Changing a nanobody against a Clostridium helix-turn-helix regulator

The target is a helix-turn-helix transcriptional regulator from Clostridium, or possibly one domain of it: MKERVNLADNLRMYRAKNRLSQRELASISGISHRTIVDAEKSIKHRLSFERVLKLAEALDITLETLIVEKF

The starting binder is a nanobody of 126 residues: QVQLVESGGGLVQAGGSLRLSCAASGRTSSVRSYGWFRQAQGKEREFVATIFLLSGSTYYTNSVKGRFTISRDDATNTVYLQMNSLKPEDTAIYYCAAKVRATGGVNLGPEGYDYWGQGTQVTVSS

Predicted complex (target, then binder):
């Protein structure tokens, strides 16, 4: 069974690489702290395209890097 | 390959306003974000504000929130910093910077920006 790396996993990983708390990422991206917490838990909250874009910019990665699932 | 030229600096009394401009030319289609930095005499260059070009989102250092506004005119590739309610501690050389690389690391530090302007002096007297 291949292990999936998804948006939630990428978000946690790149936030950690940037040494940002969830609250700091919220501040930089303009996205609410709760939305970031929920997104990192892989809860069934679908992020809008605009929110994913803001997260990628705040993490200084490409949109593709943030959203591409890896096996 | 991106050239940045700042203008609009000068001497202003505390409580006053200035608008800085940064004219961008060259391969500007590759720019991911523009930022403003400042350097006071004897201090390190510090982050002031950034605008992310895909979303239009902006972010500010705490000491300028509510007083400074970064914006961009798409038609002219000009980035602005509107500075209101200026304080003597805002005195510095202000630099425009452009990021063209996604580094996955330091996002808001000076090392995260690839191209820099020459700077423009802002002096706020009491």
């Amino acid at each position: 069974m291949k292990e999936r790396v998804n948006l939630a996993d990428n978000l946690r990983m790149y936030r950690a690489k940037n040494r940002l708390s969830q609250r700091e990422l919220a501040s930089i991206s303009g996205i609410s702290h709760r939305t970031i917490v929920d997104a990192e838990k892989s809860i069934k909250h679908r992020l809008s395209f605009e929110r994913v874009l803001k997260l990628a910019e705040a993490l200084d990665i490409t949109l593709e890097t943030l959203i591409v699932e890896k096996f | 390959q991106v050239q940045l030229v700042e203008s609009g600096g000068g001497l202003v009394q505390a409580g006053g306003s200035l608008r800085l401009s940064c004219a961008a030319s060259g391969r500007t289609s590759s720019v991911r974000s523009y930022g403003w930095f400042r350097q006071a005499q004897g201090k390190e260059r510090e982050f002031v504000a950034t605008i992310f070009l895909l979303s239009g989102s902006t972010y500010y250092t705490n000491s300028v929130k509510g007083r400074f506004t970064i914006s961009r005119d798409d038609a002219t590739n000009t980035v602005y910093l509107q500075m209101n309610s200026l304080k003597p501690e805002d005195t510095a050389i202000y630099y425009c910077a452009a990021k063209v690389r996604a580094t996955g690391g330091v996002n808001l530090g000076p090392e995260g920006y690839d191209y820099w302007g020459q700077g423009t002096q802002v002096t706020v007297s009491s």

The site combines helical residues of the target, including Ser27, Ile28, Leu53, Lys54 and Glu57, with a loop carrying Asp60 and Ile61. The nanobody's CDR2 lies against the helices, while CDR3 concentrates on the loop. Numbering runs sequentially along each chain, without an antibody scheme. Every structure and effect described here is predicted, and none comes from a binding measurement. Each mutant is compared with the parent sequence, the best design up to that point.

Mutant 1. L53E, in CDR2, leaves predicted binding essentially unchanged. The binder's Leu53 only grazes target Glu57, and the new glutamate does the same, although binder Leu108 loses its contact with target Ile28. A position so peripheral can apparently accept a charge. The parent sequence stays.

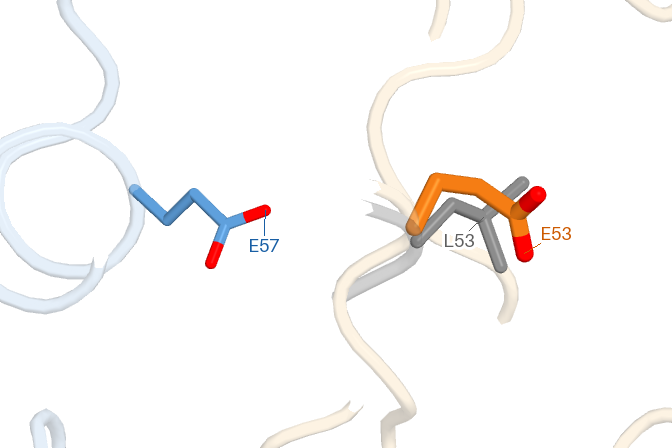
L53E beside target Glu57, with the old side chain in gray, the new one in orange and target residues in blue. Only one of the repeated predictions is pictured each time, with dashes for its possible hydrogen bonds; the description keeps to bonds found in a majority of the models.

Mutant 2. With S55D in CDR2, predicted binding is greatly reduced. Ser55 rests against target Leu53 and Lys54 and hydrogen bonds to target Glu57 through both backbone and side chain. The mutant has no reliable placement on the target. Aspartate replaces a hydrogen-bond donor with a negative charge beside a carboxylate, a likely source of trouble.

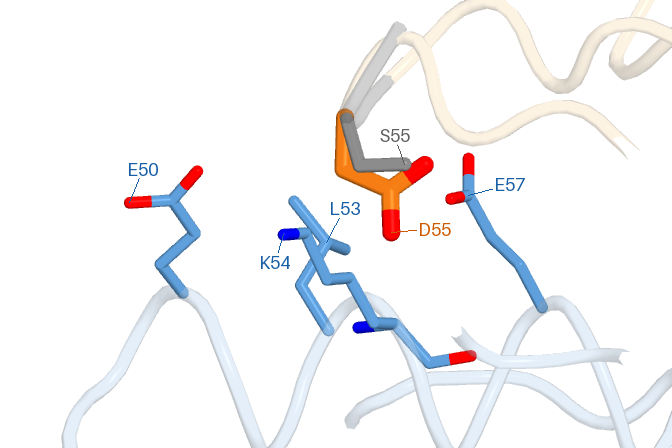
S55D overlaid on the parent's pose, with target Glu50, Leu53, Lys54 and Glu57.

Mutant 3. L54W in CDR2 and A102S in CDR3 together reduce predicted binding sharply. In the parent, Leu54 touches target Leu53 and makes a backbone hydrogen bond to target Glu57, while Ala102 meets target Ile61. The new complex is uncertain. Tryptophan may be too bulky, or serine too polar beside isoleucine, but the two effects cannot be separated.

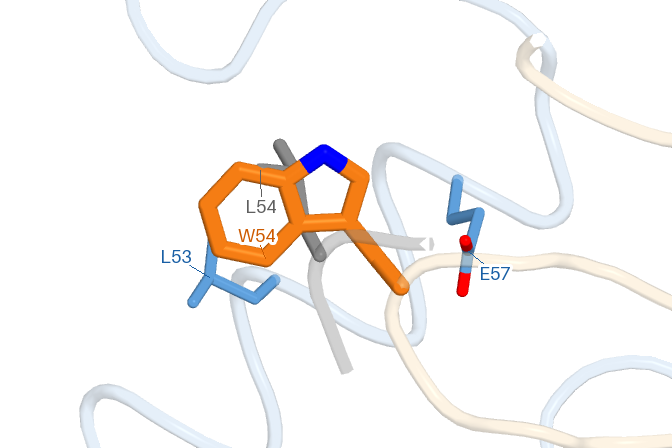
L54W with target Leu53 and Glu57.

Mutant 4. Predicted binding is reduced by Y59T, in CDR2. The tyrosine lies across target Ser27 and Ile28, and with threonine the model finds no dependable arrangement. A short, branched side chain probably cannot cover the surface that the ring does.

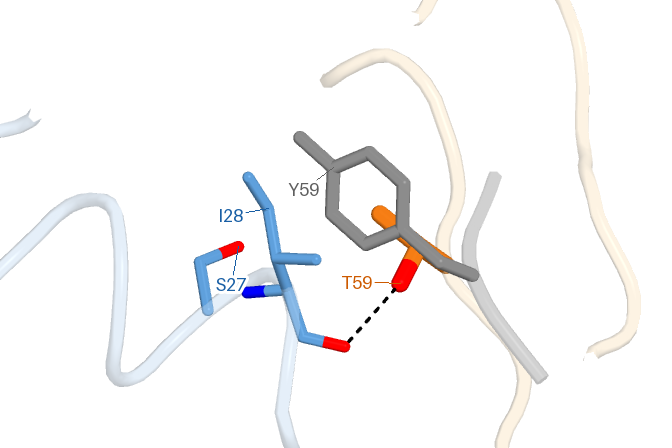
Y59T with target Ser27 and Ile28.

Mutant 5. Pairing Y59G with G105R in CDR3 also reduces predicted binding. Glycine removes the ring from target Ser27 and Ile28, and arginine adds bulk and charge where Gly105 only skims target Asn18 and Asp60. The binding geometry is unresolved. Losing tyrosine could be explanation enough, so this says little about arginine.

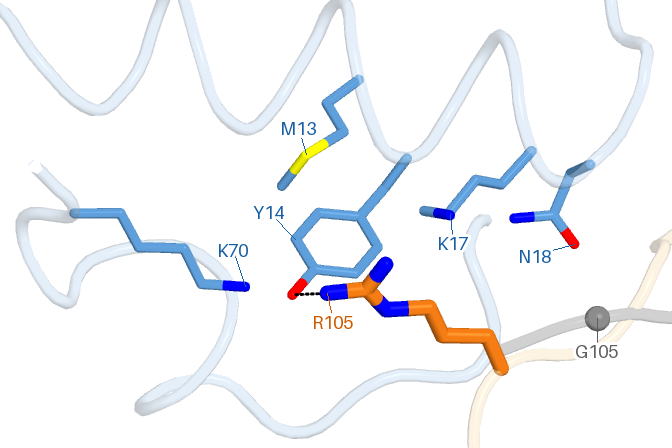
G105R with target Met13, Tyr14, Lys17, Asn18 and Lys70.

Mutant 6. F52L and S55V in CDR2, with G104D in CDR3, give greatly reduced predicted binding. The parent's Phe52 sits against target Ile28 and Glu57, Ser55 offers its hydroxyl to that glutamate, and Gly104 bonds backbone to backbone with target Asp60. The mutant cannot be positioned with confidence. It loses a ring and a hydroxyl and brings an acid near an acid, any of which might matter.

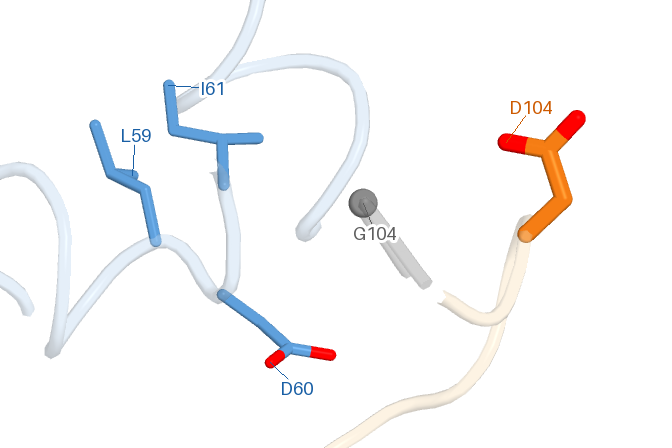
G104D overlaid on the parent's pose, with target Leu59, Asp60 and Ile61.

Mutant 7. For F52M with A102G, predicted binding is reduced. Methionine substitutes a flexible chain for the flat ring at target Ile28 and Glu57, and glycine removes the methyl group touching target Ile61. No trustworthy complex emerges. Both changes plausibly weaken packing, in unknown proportions.

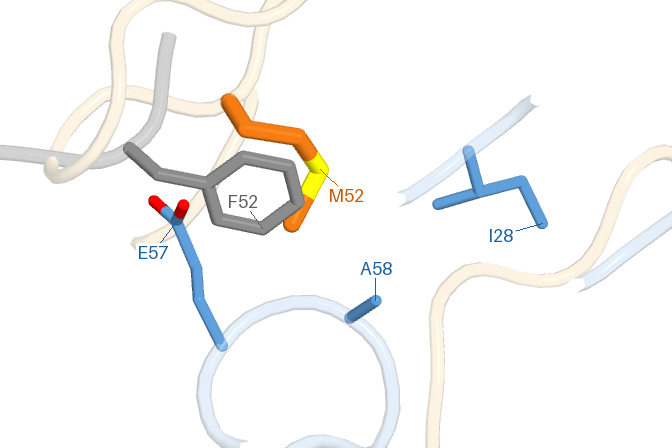
F52M with target Ile28, Glu57 and Ala58.

Mutant 8. A102L improves predicted binding. Alanine reaches only target Ile61, whereas leucine contacts Asp60 as well, suggesting that this loop has room for more nonpolar surface. Elsewhere, binder Val106 gains contact with target Leu59, binder Arg32 in CDR1 loses its hydrogen bond to the target Ile61 backbone, and binder Ser55 loses contact with target Leu53. This mutant becomes the parent sequence.

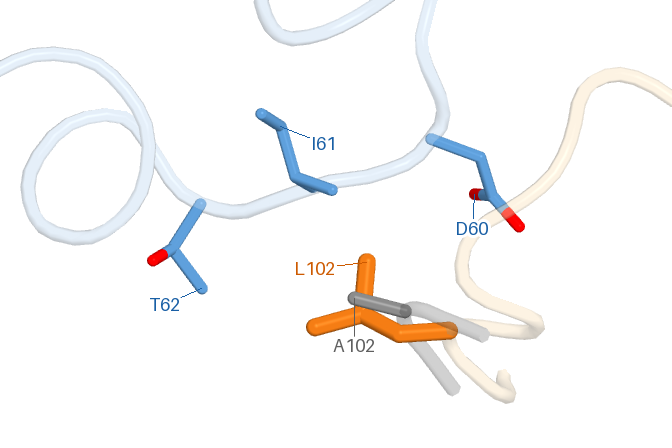
A102L with target Asp60, Ile61 and Thr62.

Mutant 9. With S57T in CDR2 and L108F in CDR3, predicted binding is improved. Ser57 merely brushes target Ser29 and Lys54, but threonine, with its extra methyl group, settles against Ser29. Phenylalanine keeps the leucine's contact with target Ile28 and offers a broader face. Either change could be responsible, and both enter the parent sequence.

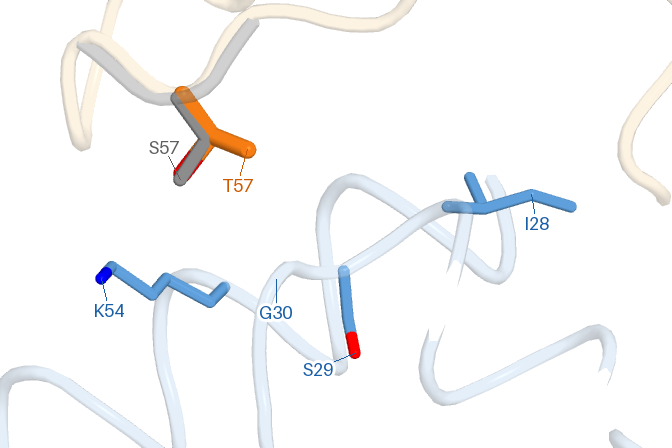
S57T with target Ile28, Ser29, Gly30 and Lys54.

Mutant 10. S55K causes a large reduction in predicted binding. The parent's serine touches target Lys54 and hydrogen bonds to target Glu57; with lysine, the docking is unreliable. A positive charge might seem suited to the glutamate, yet both charges have now fared badly here. The position probably needs the small size and short reach of serine.

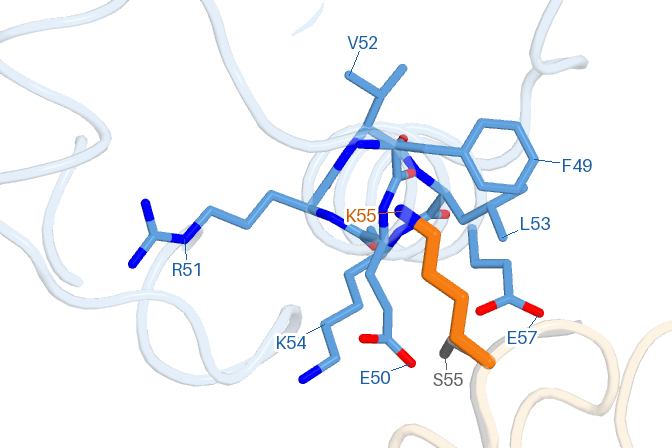
S55K overlaid on the parent's pose, with target residues Phe49 to Lys54 and Glu57.

Mutant 11. Predicted binding is strongly reduced by F52L alone. Phenylalanine spans target Ile28 and Glu57, while leucine keeps only Glu57, and binder Val106 also loses a contact it has in the parent with target Asn18. Both side chains are hydrophobic, so the size and shape of the ring seem to be what counts.

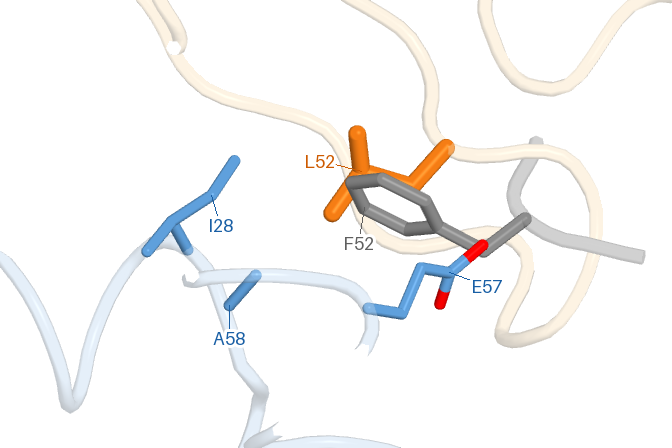
F52L with target Ile28, Glu57 and Ala58.

Mutant 12. Under S55H and T57H, predicted binding is much reduced. Two imidazole rings replace the small residues that meet target Lys54, Glu57 and Ser29, and the model cannot settle on a complex. Crowding at position 55 would fit the earlier mutants, though position 57 may contribute.

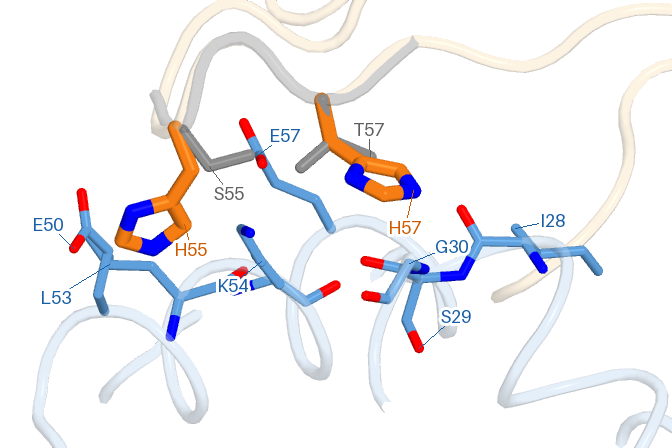
S55H and T57H overlaid on the parent's pose, with target Ile28, Ser29, Gly30, Glu50, Leu53, Lys54 and Glu57.

Mutant 13. G104R leaves predicted binding about the same. In this parent, the Gly104 backbone hydrogen bonds to target Asn18 and Asp60. Arginine keeps a backbone bond to Asp60, loses the one to Asn18 and forms no salt bridge. The position appears to work mainly through its backbone, and the parent keeps glycine.

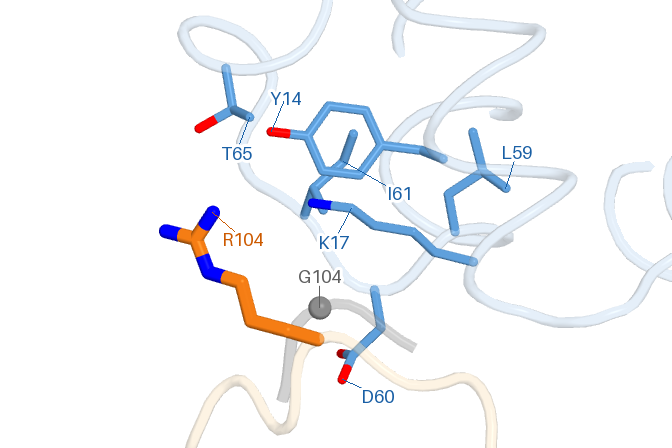
G104R with target Tyr14, Lys17, Leu59, Asp60, Ile61 and Thr65.

Mutant 14. Combining F52L with L102T reduces predicted binding greatly. Here Leu52 still touches target Ile28 and Glu57, and Thr102 still touches target Asp60 and Ile61, so the contacts do not explain the loss. F52L is costly on its own, which leaves the effect of threonine unknown.

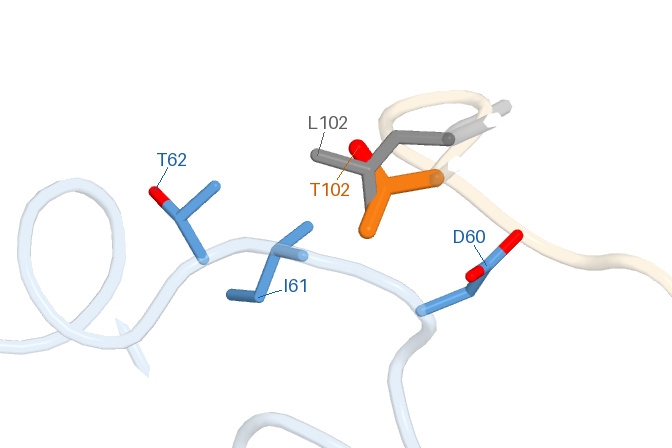
L102T with target Asp60, Ile61 and Thr62.

Mutant 15. Predicted binding is practically unchanged by G104Y. Tyrosine retains a backbone hydrogen bond to target Asp60 and adds contact with target Ile61, but gives up glycine's bond to target Asn18. As with arginine, a large side chain fits without net benefit, and the change is not kept.

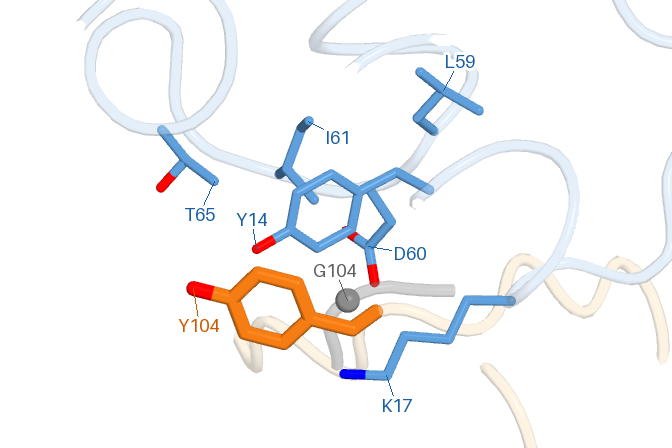
G104Y with target Tyr14, Lys17, Leu59, Asp60, Ile61 and Thr65.

Mutant 16. F52A leads to severely reduced predicted binding. A methyl group replaces the ring against target Ile28 and Glu57, and the nanobody's placement becomes uncertain. This supports the inference that the ring fills a space central to the interface.

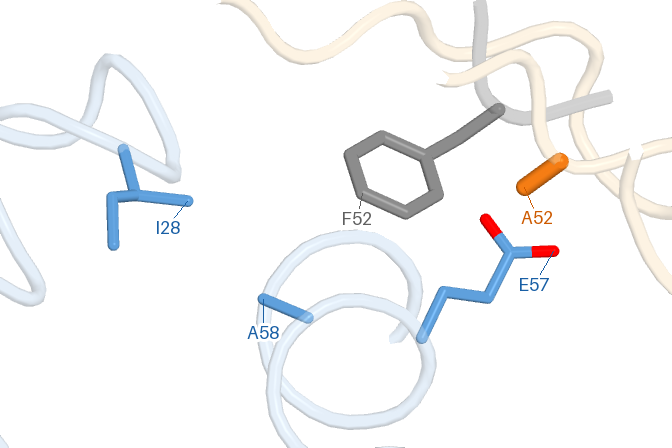
F52A with target Ile28, Glu57 and Ala58.

Mutant 17. With Y59R in CDR2 and K99L and G104T in CDR3, predicted binding is greatly reduced. The parent's Tyr59 covers target Ser27 and Ile28, Lys99 forms a salt bridge with target Asp60, and Gly104 bonds to target Asn18 and Asp60. No credible pose remains to inspect. Losing the ring or the salt bridge seems the likelier cause, since position 104 tolerates larger residues, but threonine is not tested alone.

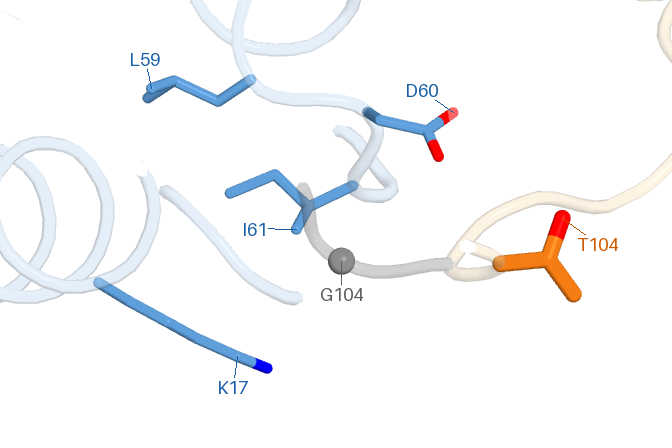
G104T overlaid on the parent's pose, with target Lys17, Leu59, Asp60 and Ile61.

Mutant 18. With F52Y, predicted binding is improved. Tyrosine meets the same target residues as phenylalanine, Ile28 and Glu57, preserving the ring that leucine, methionine and alanine lack. Its hydroxyl makes no identified hydrogen bond, so the contacts leave the gain unexplained. Tyr52 joins the parent sequence.

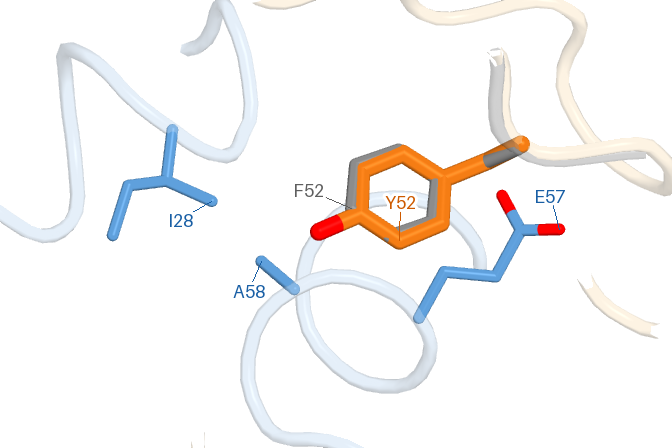
F52Y with target Ile28, Glu57 and Ala58.

Mutant 19. L54G in CDR2, with R101L and G105I in CDR3, improves predicted binding. Gly54 gives up leucine's packing against target Leu53 and Glu57 but keeps the backbone hydrogen bond to Glu57. Position 101 still only grazes target Asp60, and position 105 target Asn18, Leu59 and Asp60, while binder Val106 loses contact with target Leu20. These contacts do not account for the gain, and no single change can be credited. All three are carried forward.

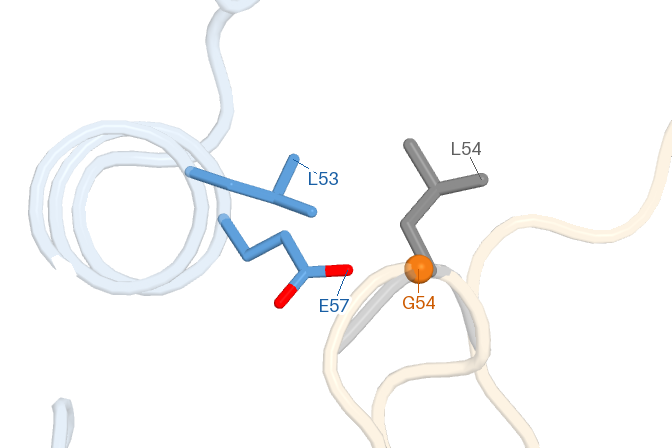
L54G with target Leu53 and Glu57.

Mutant 19 is the best design overall, with a confidently modelled interface and predicted binding greatly improved over the start. It carries F52Y, L54G, S57T, R101L, A102L, G105I and L108F.

Its sequence is: QVQLVESGGGLVQAGGSLRLSCAASGRTSSVRSYGWFRQAQGKEREFVATIYLGSGTTYYTNSVKGRFTISRDDATNTVYLQMNSLKPEDTAIYYCAAKVLLTGIVNFGPEGYDYWGQGTQVTVSS

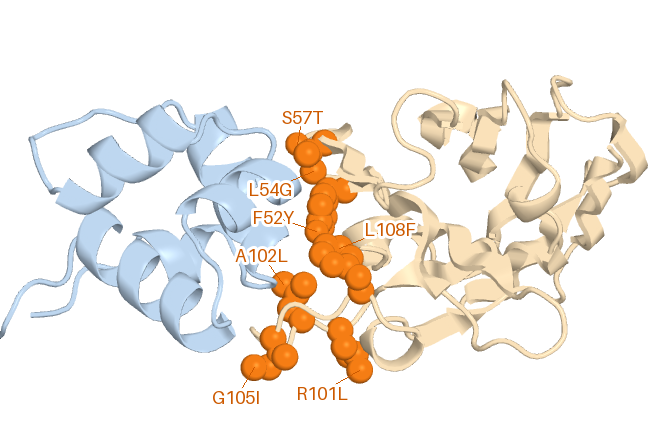
The final complex, with the target in pale blue, the binder in pale orange and the side chains that differ from the start as orange spheres.

On the helical part of this target, the predictions favor aromatic rings around Ile28. Binder position 52 matters clearly, with tyrosine preferred to phenylalanine, and Tyr59 is worth keeping. Phe108 on the same isoleucine and Thr57 at target Ser29 are supported only as a pair. Target Glu57 is best served by a small serine at binder position 55 and the backbone of position 54, whose leucine side chain appears dispensable.

At the target loop, the predictions favor leucine over alanine at binder position 102, which in the final design covers target Asp60, Ile61 and Thr62. That design also surrounds Asp60 with the Lys99 salt bridge and hydrogen bonds from Thr103 and Gly104, and sets Val106 against target Asn18 and Leu59, though the individual worth of these contacts is not established. Binder position 53 accepts glutamate, and position 104 arginine or tyrosine, without predicted gain. The changes to avoid are nonaromatic residues at 52, removal of the ring at 59, and charged or larger side chains at 55.